# Antibody Fv designs against a DnaA C-terminal domain protein

The target was a chromosomal replication initiator DnaA C-terminal domain-containing protein from Bacteria candidate phyla.

Target sequence (residues unprefixed): MVSQYYTISVQELKSDSRKKEITLPRQMLMFLAKKYFHWTLEKIGDYFGGKNHASVIYAIENVEKKLKIDDDARHDYQVFSDRLEK

Starting Fv (heavy chain H:, light chain L:, each numbered sequentially): VH: QVQLVQSGAEVKKPGASVKVSCKASGYNFTDHSIHWVRQAPGQRLEWMGDIYFGDGDIGYNQKFKGRVTITRDTSASTAYMELSSLRSEDTAVYYCARLGSPFDPSWGQGTLVTVSS VL: DIVMTQSPLSLPVTPGEPASISCRSRQSLQFIGEVNLLAWYLQKPGQSPQLLIYKASNRASGVPDRFSGSGSGTDFTLKISRVEAEDVGVYYCFQDLQRQETFGGGTKLEIK

Structure prediction before any mutation:
Amino acid sequence: MVSQYYTISVQELKSDSRKKEITLPRQMLMFLAKKYFHWTLEKIGDYFGGKNHASVIYAIENVEKKLKIDDDARHDYQVFSDRLEK
Amino acid sequence: QVQLVQSGAEVKKPGASVKVSCKASGYNFTDHSIHWVRQAPGQRLEWMGDIYFGDGDIGYNQKFKGRVTITRDTSASTAYMELSSLRSEDTAVYYCARLGSPFDPSWGQGTLVTVSS
Amino acid sequence: DIVMTQSPLSLPVTPGEPASISCRSRQSLQFIGEVNLLAWYLQKPGQSPQLLIYKASNRASGVPDRFSGSGSGTDFTLKISRVEAEDVGVYYCFQDLQRQETFGGGTKLEIK
């Protein structure tokens, strides 16, 4: 779902890449895992390539900030939340 | 290797509470989660809840709404599950387990809790 | 919560024959389109459960290759190519996609 929407491989989403075109979709996935699936920070970190708790917290907070000010982020979030609720 | 060692069997009367402990040994569990699963005699496995030791994040099965309390003591690498207002149908073996980790999928030995008049 | 339904409830098998156990979930267990967060556990008589399969098709360490998992989305299968006496027990599917995690109802494998 996210990989198809952003045209990114699953391998890249799980990688350590710091490129914005990889990092932002990864952060959205982490946020969705926390919000909709209620994953722990351990599970999120393990799934996304062994990220530590600080990185996961930062990612989630970054998405929360962007959802307040960024129309593209809100649009992306709405697309994913509609699919997950079905 | 991680081992999960649980407290011993208990016999309780209806209305009482029970607190089962689960101690992890082998290394520090500060970045790990422990799950609680029960199994009544002849019945299926039933997920009760979990706790992440890092931040104390807890999930509960709504079936047990208000009767289950999961806690942790990070310095002792020990998780606890307390079930209150016990009924005869709470008679079961209670397990702690590392679910969601294929590299360290440990289960405790189980703790039999018998609730009888 | 995600309801998990197993079939059959009881599976008598002659030693050396194959066995197949079905698990169906009420919702898709896929995260990010290709990973299915479905596991299989075996509980042998008198023992704690043990992990057999994770992410639908990956064998856990030490699990013989006669065990295989397959399926995607909502429909999953555990197969044993040649049943052995030590395979007796109750098999459970388990979803780890979301809290509140859920087990299937179990399938009791017996030697006839």

All structures and effects on binding described here were computed, so they are plausible estimates rather than measurements.

1. The first candidate had tyrosine in place of L:Ile32, which lay against Leu29 and Tyr47, and asparagine in place of L:Arg99, which rested on His38. The predicted outcome was a large loss of affinity. No reliable pose emerged and the two effects could not be separated, so the starting design remained the parent sequence.

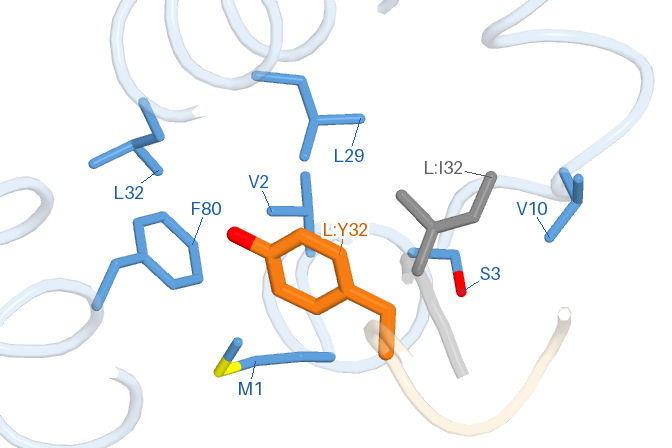
Tyrosine in place of L:Ile32, overlaid on the parent pose near Val2, Val10 and Leu29, with the old side chain gray, the new one orange and target residues blue. Throughout, dashed lines are the polar contacts of just the one model drawn; some don't hold up in repeat predictions, and the text doesn't count them.

2. Methionine went in place of L:Phe31, whose ring sat among Leu29, Phe37, Trp39 and Tyr47. In comparison to the parent sequence, this candidate showed a loss of predicted affinity. It could not be placed on the target with confidence and was dropped. A flexible chain, although hydrophobic, probably filled this largely aromatic pocket less well than a flat ring.

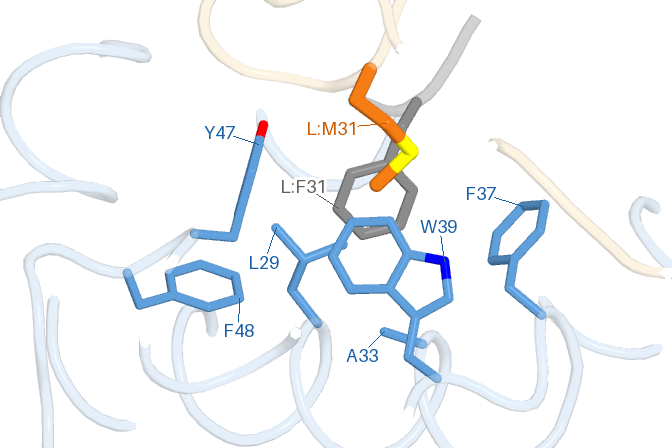
Methionine in place of L:Phe31, with Leu29, Phe37, Trp39 and Tyr47.

3. Tyrosine in place of L:Phe31 added a hydroxyl to the ring in the same pocket. Introducing it gave much looser predicted binding, and the edit was discarded. The pose was uncertain, but the pocket may have lacked either room or a hydrogen-bond partner for the hydroxyl.

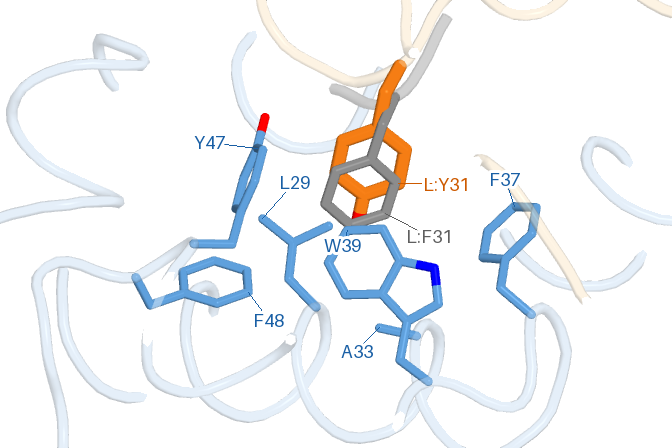
Tyrosine in place of L:Phe31, overlaid on the parent pose among Ala33, Phe37, Trp39 and Phe48.

4. Asparagine in place of L:Arg99, the neighbour of His38, was tried alone. With it, the binder was predicted to fall far short of the parent sequence and had no dependable pose. Asparagine was perhaps too short to lie along His38, and arginine stayed. This edit alone could account for candidate 1, leaving the effect of that candidate's tyrosine unknown.

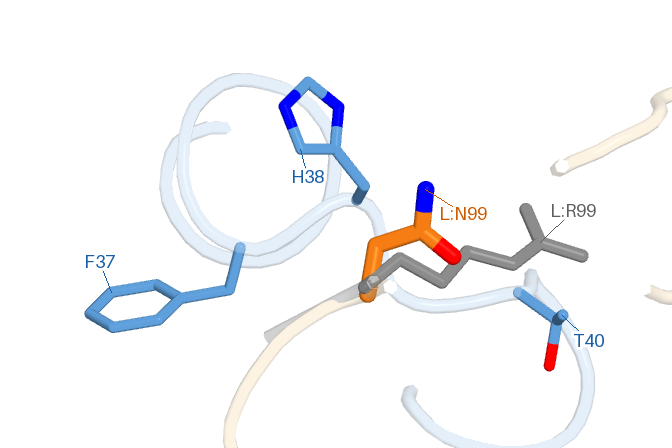
Asparagine in place of L:Arg99, with Phe37, His38 and Thr40.

5. Glutamate went in place of L:Asp96, which held Lys43 through a salt bridge and a backbone hydrogen bond. The predicted outcome was a gain of affinity, and the edit entered the parent sequence. The backbone bond survived but the salt bridge disappeared, as did the packing of H:Asp31 against His53 and of L:Gln98 against Phe37. These changes did not explain the gain.

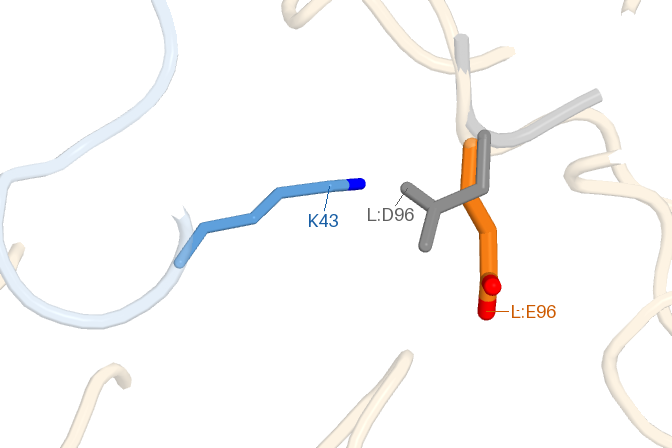
Glutamate in place of L:Asp96, with Lys43.

6. This candidate had glutamate in place of H:Asp31, which grazed Glu42, and leucine in place of L:Ile32, which contacted Leu29 and Tyr47. Compared with the parent sequence, it showed about the same predicted affinity, and neither edit was kept. The leucine had the same partners, the glutamate only brushed Glu42 and His53, and L:Phe31 lost contact with Ala33. Both edits preserved side-chain chemistry, which probably limited their effect.

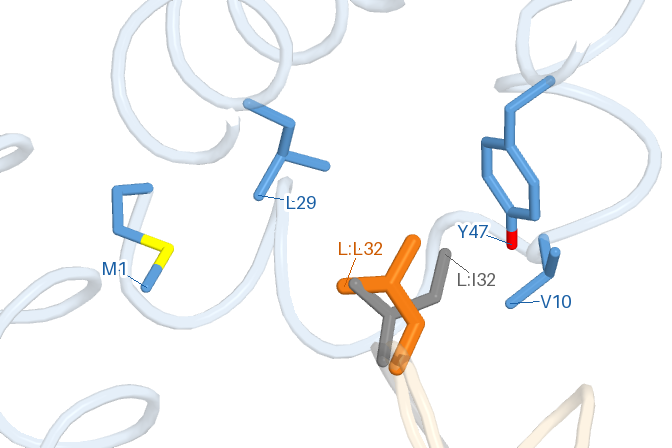
Leucine in place of L:Ile32, with Met1, Val10, Leu29 and Tyr47.

7. Arginine went in place of both H:His32, which hydrogen-bonded to Glu42, and L:Leu37, which leaned on Trp39. With them came leucine in place of L:Ile32, beside Leu29 and Tyr47, and threonine in place of L:Val35, at the edge of Tyr47. Introducing the set loosened predicted binding, and it was dropped.

L:Leu32 additionally reached Val10, L:Thr35 settled against Tyr47 and L:Glu101 formed a salt bridge with Lys43, while L:Glu34 lost its hydrogen bond to Tyr47. H:Arg32 made no bond to Glu42, and L:Arg37, still on Trp39, brought positive charge close to Lys43. That repulsion and the lost bonds may have outweighed the new contacts.

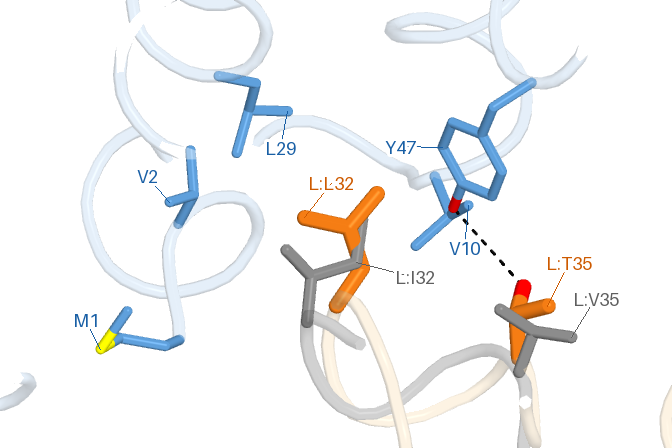
Leucine in place of L:Ile32 and threonine in place of L:Val35, with Val10, Leu29 and Tyr47.

8. Arginine went in place of H:Tyr52, which touched Thr40 and Glu42 and hydrogen-bonded to His53, and methionine in place of L:Phe31 in the aromatic pocket. The candidate also had tyrosine in place of L:Leu97, which met Phe37 and bonded to Trp39 through its backbone, and arginine in place of L:Gln98, which skimmed Tyr36 and Phe37. With these edits, the binder was predicted to underperform the parent sequence by a wide margin. No credible pose was found and nothing was kept. The methionine had already been unfavorable alone, but the share of the others was unresolved.

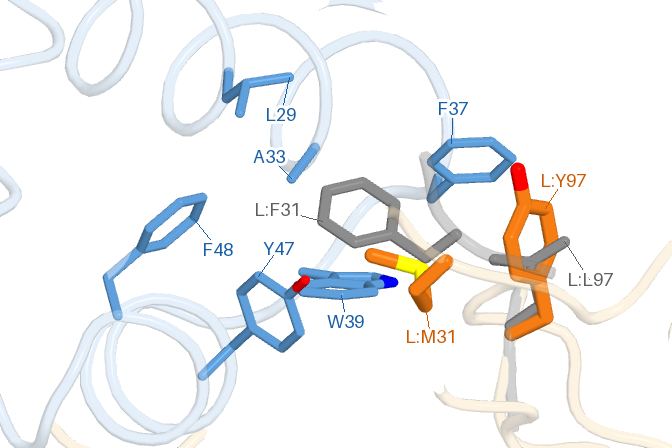
Methionine in place of L:Phe31 and tyrosine in place of L:Leu97, overlaid on the parent pose near Phe37, Trp39 and Tyr47.

9. Leucine went in place of L:Glu34, which lay on Val10 and hydrogen-bonded to Tyr47, and threonine in place of L:Val35, which scarcely reached Tyr47. The predicted outcome was a gain of affinity, and both edits were carried forward.

L:Leu34 sat against Ser3 and Val10, while L:Thr35 contacted Tyr47 and took over the hydrogen bond. Nearby, L:Ile32 left Tyr47 for the target's Val2 and Leu32, forming a backbone-to-backbone hydrogen bond with Val2. The pair plausibly gave Val10 a nonpolar neighbour while preserving a polar partner for Tyr47, though neither edit was tested alone.

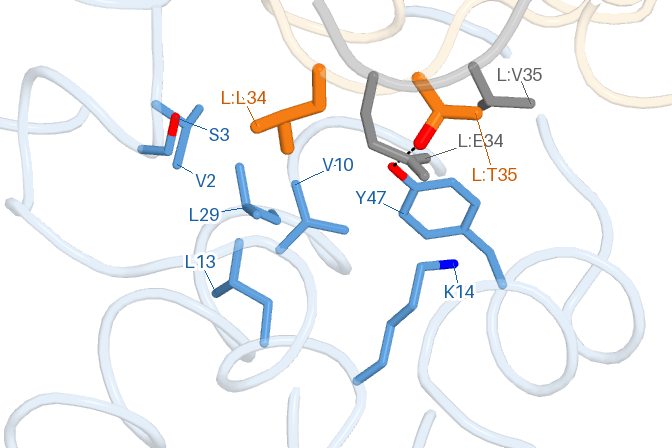
Leucine in place of L:Glu34 and threonine in place of L:Val35, with Val2, Ser3, Val10 and Tyr47.

10. Alanine went in place of L:Ile32, by now nestled among the target's Met1, Val2, Leu29, Leu32, Phe37 and Phe80, and leucine in place of L:Gly33, which grazed Met1. Glycine in place of L:Leu34, beside Ser3 and Val10, and glutamate in place of L:Leu97, beside Phe37 and Trp39, completed the candidate. Against the parent sequence, it showed a large loss of predicted affinity and was set aside without a trustworthy pose. Stripping nonpolar side chains from a hydrophobic surface and adding a charge next to it were likely contributors.

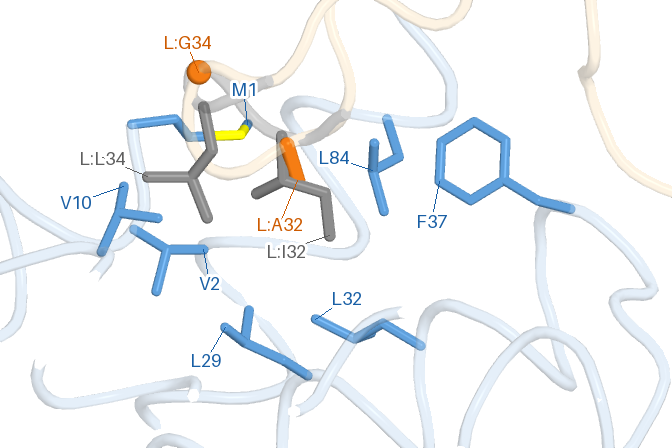
Alanine in place of L:Ile32 and glycine in place of L:Leu34, overlaid on the parent pose near Val2, Val10, Leu29 and Phe37.

11. This candidate put asparagine in place of H:Ser33, histidine in place of L:Thr35 and glutamate in place of L:Gln98, residues that hydrogen-bonded to Glu42, Tyr47 and the Tyr36 backbone respectively. It also had tyrosine in place of L:Leu34, next to Ser3 and Val10. Introducing these edits made predicted binding far looser, and none was retained. With the pose unresolved, crowding by larger side chains and broken hydrogen bonds were only possible causes.

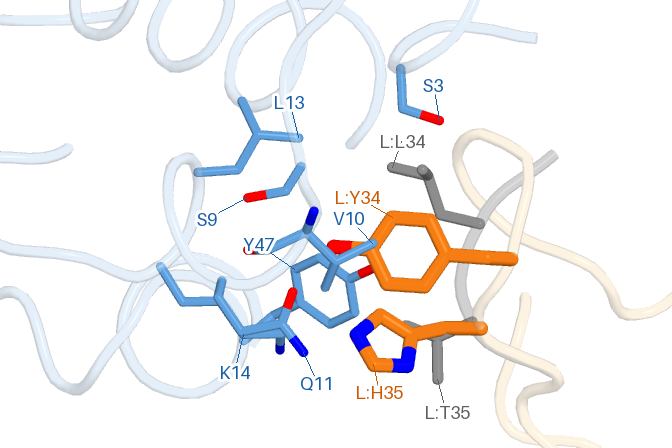
Tyrosine in place of L:Leu34 and histidine in place of L:Thr35, overlaid on the parent pose near Ser3, Val10 and Tyr47.

12. Methionine went in place of L:Leu37, which rested against Trp39. With this edit, the binder was predicted to outbind the parent sequence and so replaced it. L:Met37 touched Tyr47 as well as Trp39, suggesting that a longer, unbranched nonpolar chain could span the neighbouring rings.

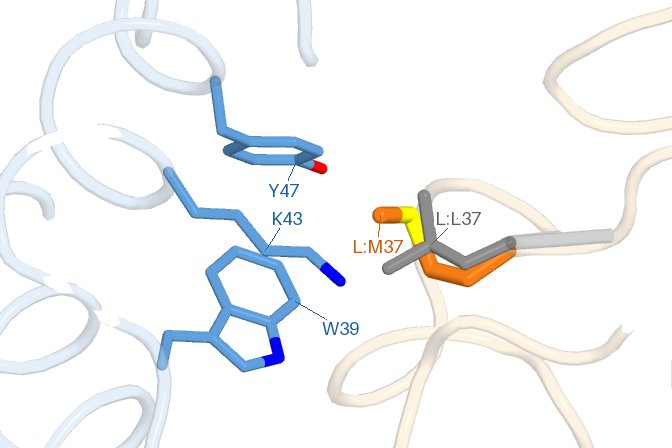
Methionine in place of L:Leu37, with Trp39, Lys43 and Tyr47.

13. Leucine went in place of three residues: H:Phe103, which had no lasting target contact; L:Ile32, which met the target's Val2, Leu32, Phe37 and Phe80; and L:Gln98, which touched Phe37 and bonded to the Tyr36 backbone. Aspartate also returned in place of L:Glu96, whose backbone bonded to Lys43. The predicted outcome was a gain of affinity, and all four edits joined the parent sequence.

L:Leu32 gave up Phe80 but added Met1, Leu29, Leu84 and a backbone bond with Val2. L:Leu98 kept only Phe37, and H:Leu103 still made no stable contact. L:Asp96 regained its salt bridge to Lys43 as L:Glu101 lost its own. A closer hydrophobic fit may have helped, but no edit was isolated, and L:Leu32 had also appeared in candidates 6 and 7 without a gain.

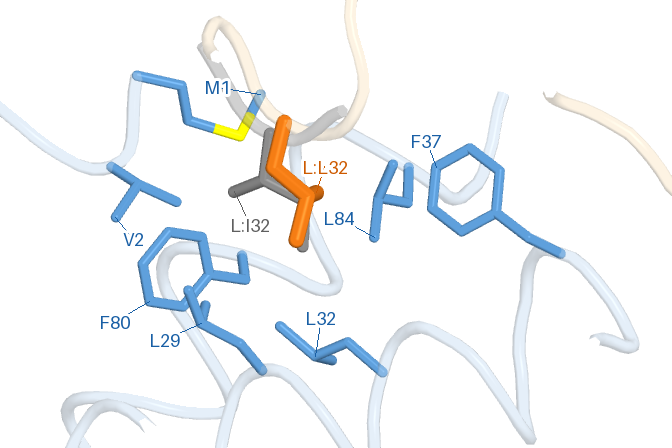
Leucine in place of L:Ile32, with the target's Met1, Val2, Leu29, Leu32, Phe37 and Leu84.

14. Asparagine went in place of H:His32, which by this stage only brushed Glu42. In comparison to the parent sequence, the candidate showed essentially no change in predicted affinity, and histidine stayed. Asparagine made an equally faint contact, so this exchange probably had little to alter.

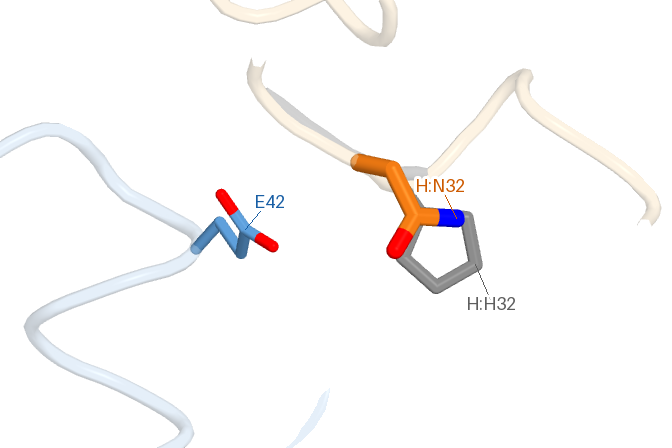
Asparagine in place of H:His32, with Glu42.

15. Glutamate went in place of L:Met37, which spanned Trp39 and Tyr47. Three other edits fell at positions without persistent target contacts: aspartate in place of H:Gly100, glutamate in place of H:Ser101 and phenylalanine in place of L:Ala60. Introducing them gave much weaker predicted binding and no settled pose, and all were discarded. Burying a carboxylate against aromatic rings, or adding acids near Glu42, could have been responsible.

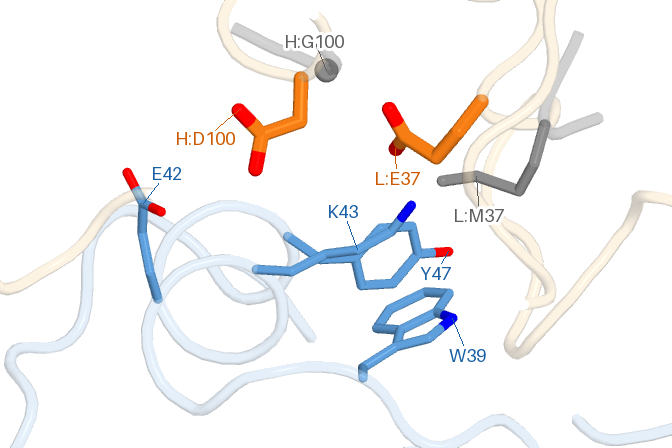
Glutamate in place of L:Met37 and aspartate in place of H:Gly100, overlaid on the parent pose near Trp39, Glu42, Lys43 and Tyr47.

16. Threonine went in place of L:Arg99, which lay along His38 and hydrogen-bonded to the backbones of Phe37 and His38. With threonine there, the binder was predicted to trail the parent sequence badly, so arginine was kept. L:Thr99 hardly reached either residue and L:Phe31 lost Phe48, although the heavy chain gained contacts with Leu41, Glu42 and His53. Like asparagine earlier, a short polar side chain seemed unable to supply arginine's reach.

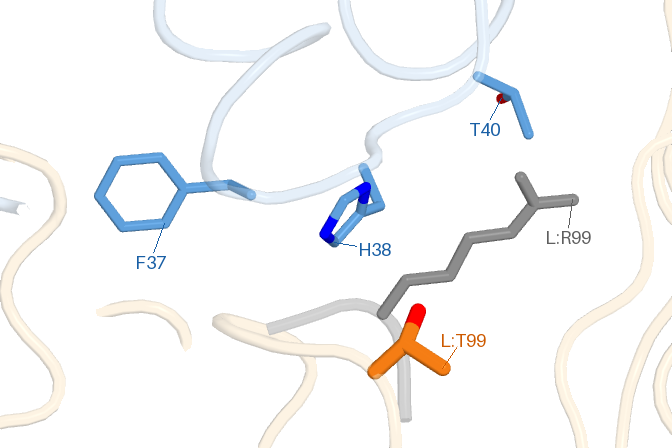
Threonine in place of L:Arg99, with Phe37, His38 and Thr40.

17. Methionine went in place of L:Thr35, which both touched and hydrogen-bonded to Tyr47. The predicted outcome was a loss of affinity, and the edit was not adopted. L:Met35 still contacted Tyr47 but bonded through its backbone, and L:Leu34 lost Val2 while L:Asp96 gained packing against Lys43. A small side chain with a hydroxyl probably suited this spot better.

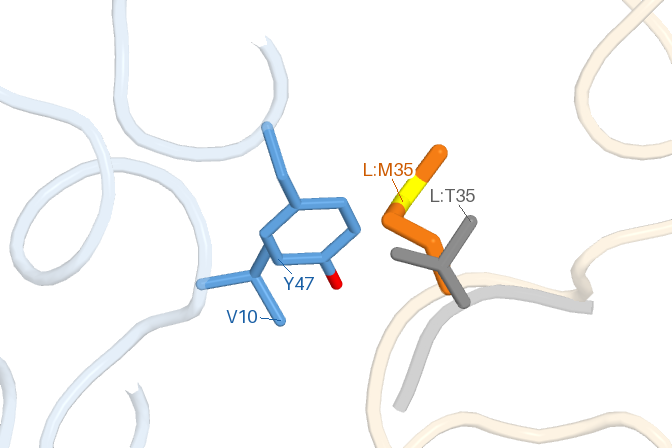
Methionine in place of L:Thr35, with Val10 and Tyr47.

18. Lysine went in place of L:Phe31, which was enclosed by Ala33, Phe37, Trp39, Tyr47 and Phe48. Relative to the parent sequence, the candidate showed a large loss of predicted affinity and was dropped. The binder shifted on the target, with L:Lys31 retaining only Phe37, L:Leu32 losing Met1, and L:Leu34 losing Val2 and Val10. The pocket likely could not accommodate a charge, and the neighbouring loop residues were displaced along with the lysine.

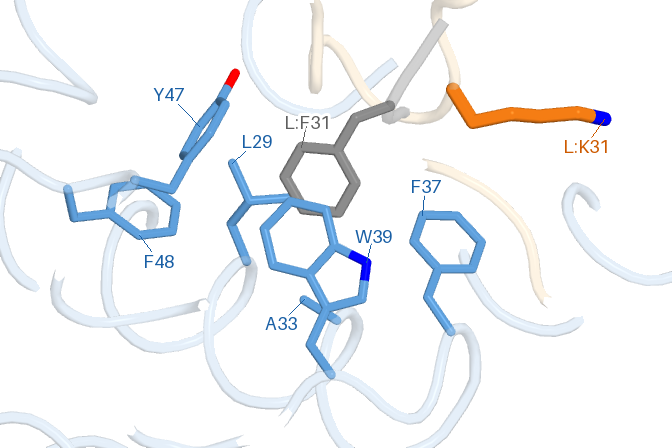
Lysine in place of L:Phe31, with Ala33, Phe37, Trp39, Tyr47 and Phe48.

Candidate 13 was the best design overall and was predicted to bind far better than the starting Fv. It carried leucine in place of H:Phe103, L:Ile32, L:Glu34 and L:Gln98, threonine in place of L:Val35 and methionine in place of L:Leu37, with L:Asp96 restored.

Final sequence: VH: QVQLVQSGAEVKKPGASVKVSCKASGYNFTDHSIHWVRQAPGQRLEWMGDIYFGDGDIGYNQKFKGRVTITRDTSASTAYMELSSLRSEDTAVYYCARLGSPLDPSWGQGTLVTVSS VL: DIVMTQSPLSLPVTPGEPASISCRSRQSLQFLGLTNMLAWYLQKPGQSPQLLIYKASNRASGVPDRFSGSGSGTDFTLKISRVEAEDVGVYYCFQDLLRQETFGGGTKLEIK

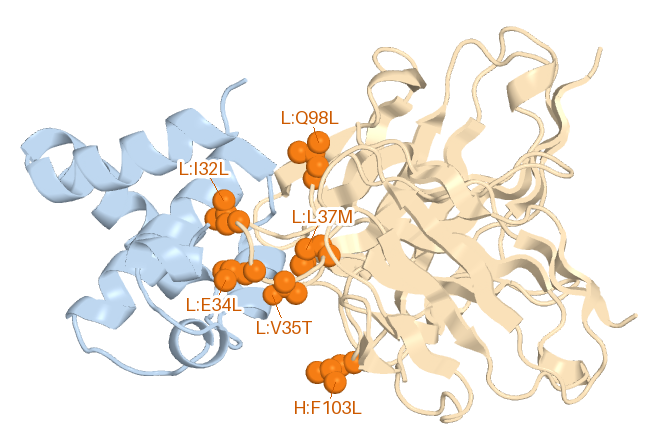
The whole final complex, with the target pale blue, the binder pale orange and side chains that differ from the start as orange spheres.

The predictions favored a binder whose first light-chain loop covered the target's hydrophobic face. L:Phe31 filled the aromatic pocket, L:Leu32 and L:Leu34 supplied nonpolar chains around Val2, Val10 and Leu29, L:Thr35 offered a hydroxyl to Tyr47, and L:Met37 spanned Trp39 and Tyr47. In the third light-chain loop they favored the long L:Arg99 at His38, with L:Leu97 and L:Leu98 against Phe37 and an acid, L:Asp96 or L:Glu96, beside Lys43. The heavy chain added polar contacts, from H:Ser33 and H:Arg98 to Glu42, H:Tyr52 to His53 and H:Asp57 to Lys34, though none of these positions was varied alone.

Single edits argued most clearly against methionine, tyrosine or lysine in place of L:Phe31, short polar residues in place of L:Arg99, and methionine in place of L:Thr35. With less certainty, the combined edits also disfavored a charge in place of L:Met37 and very small residues in place of L:Leu32 and L:Leu34.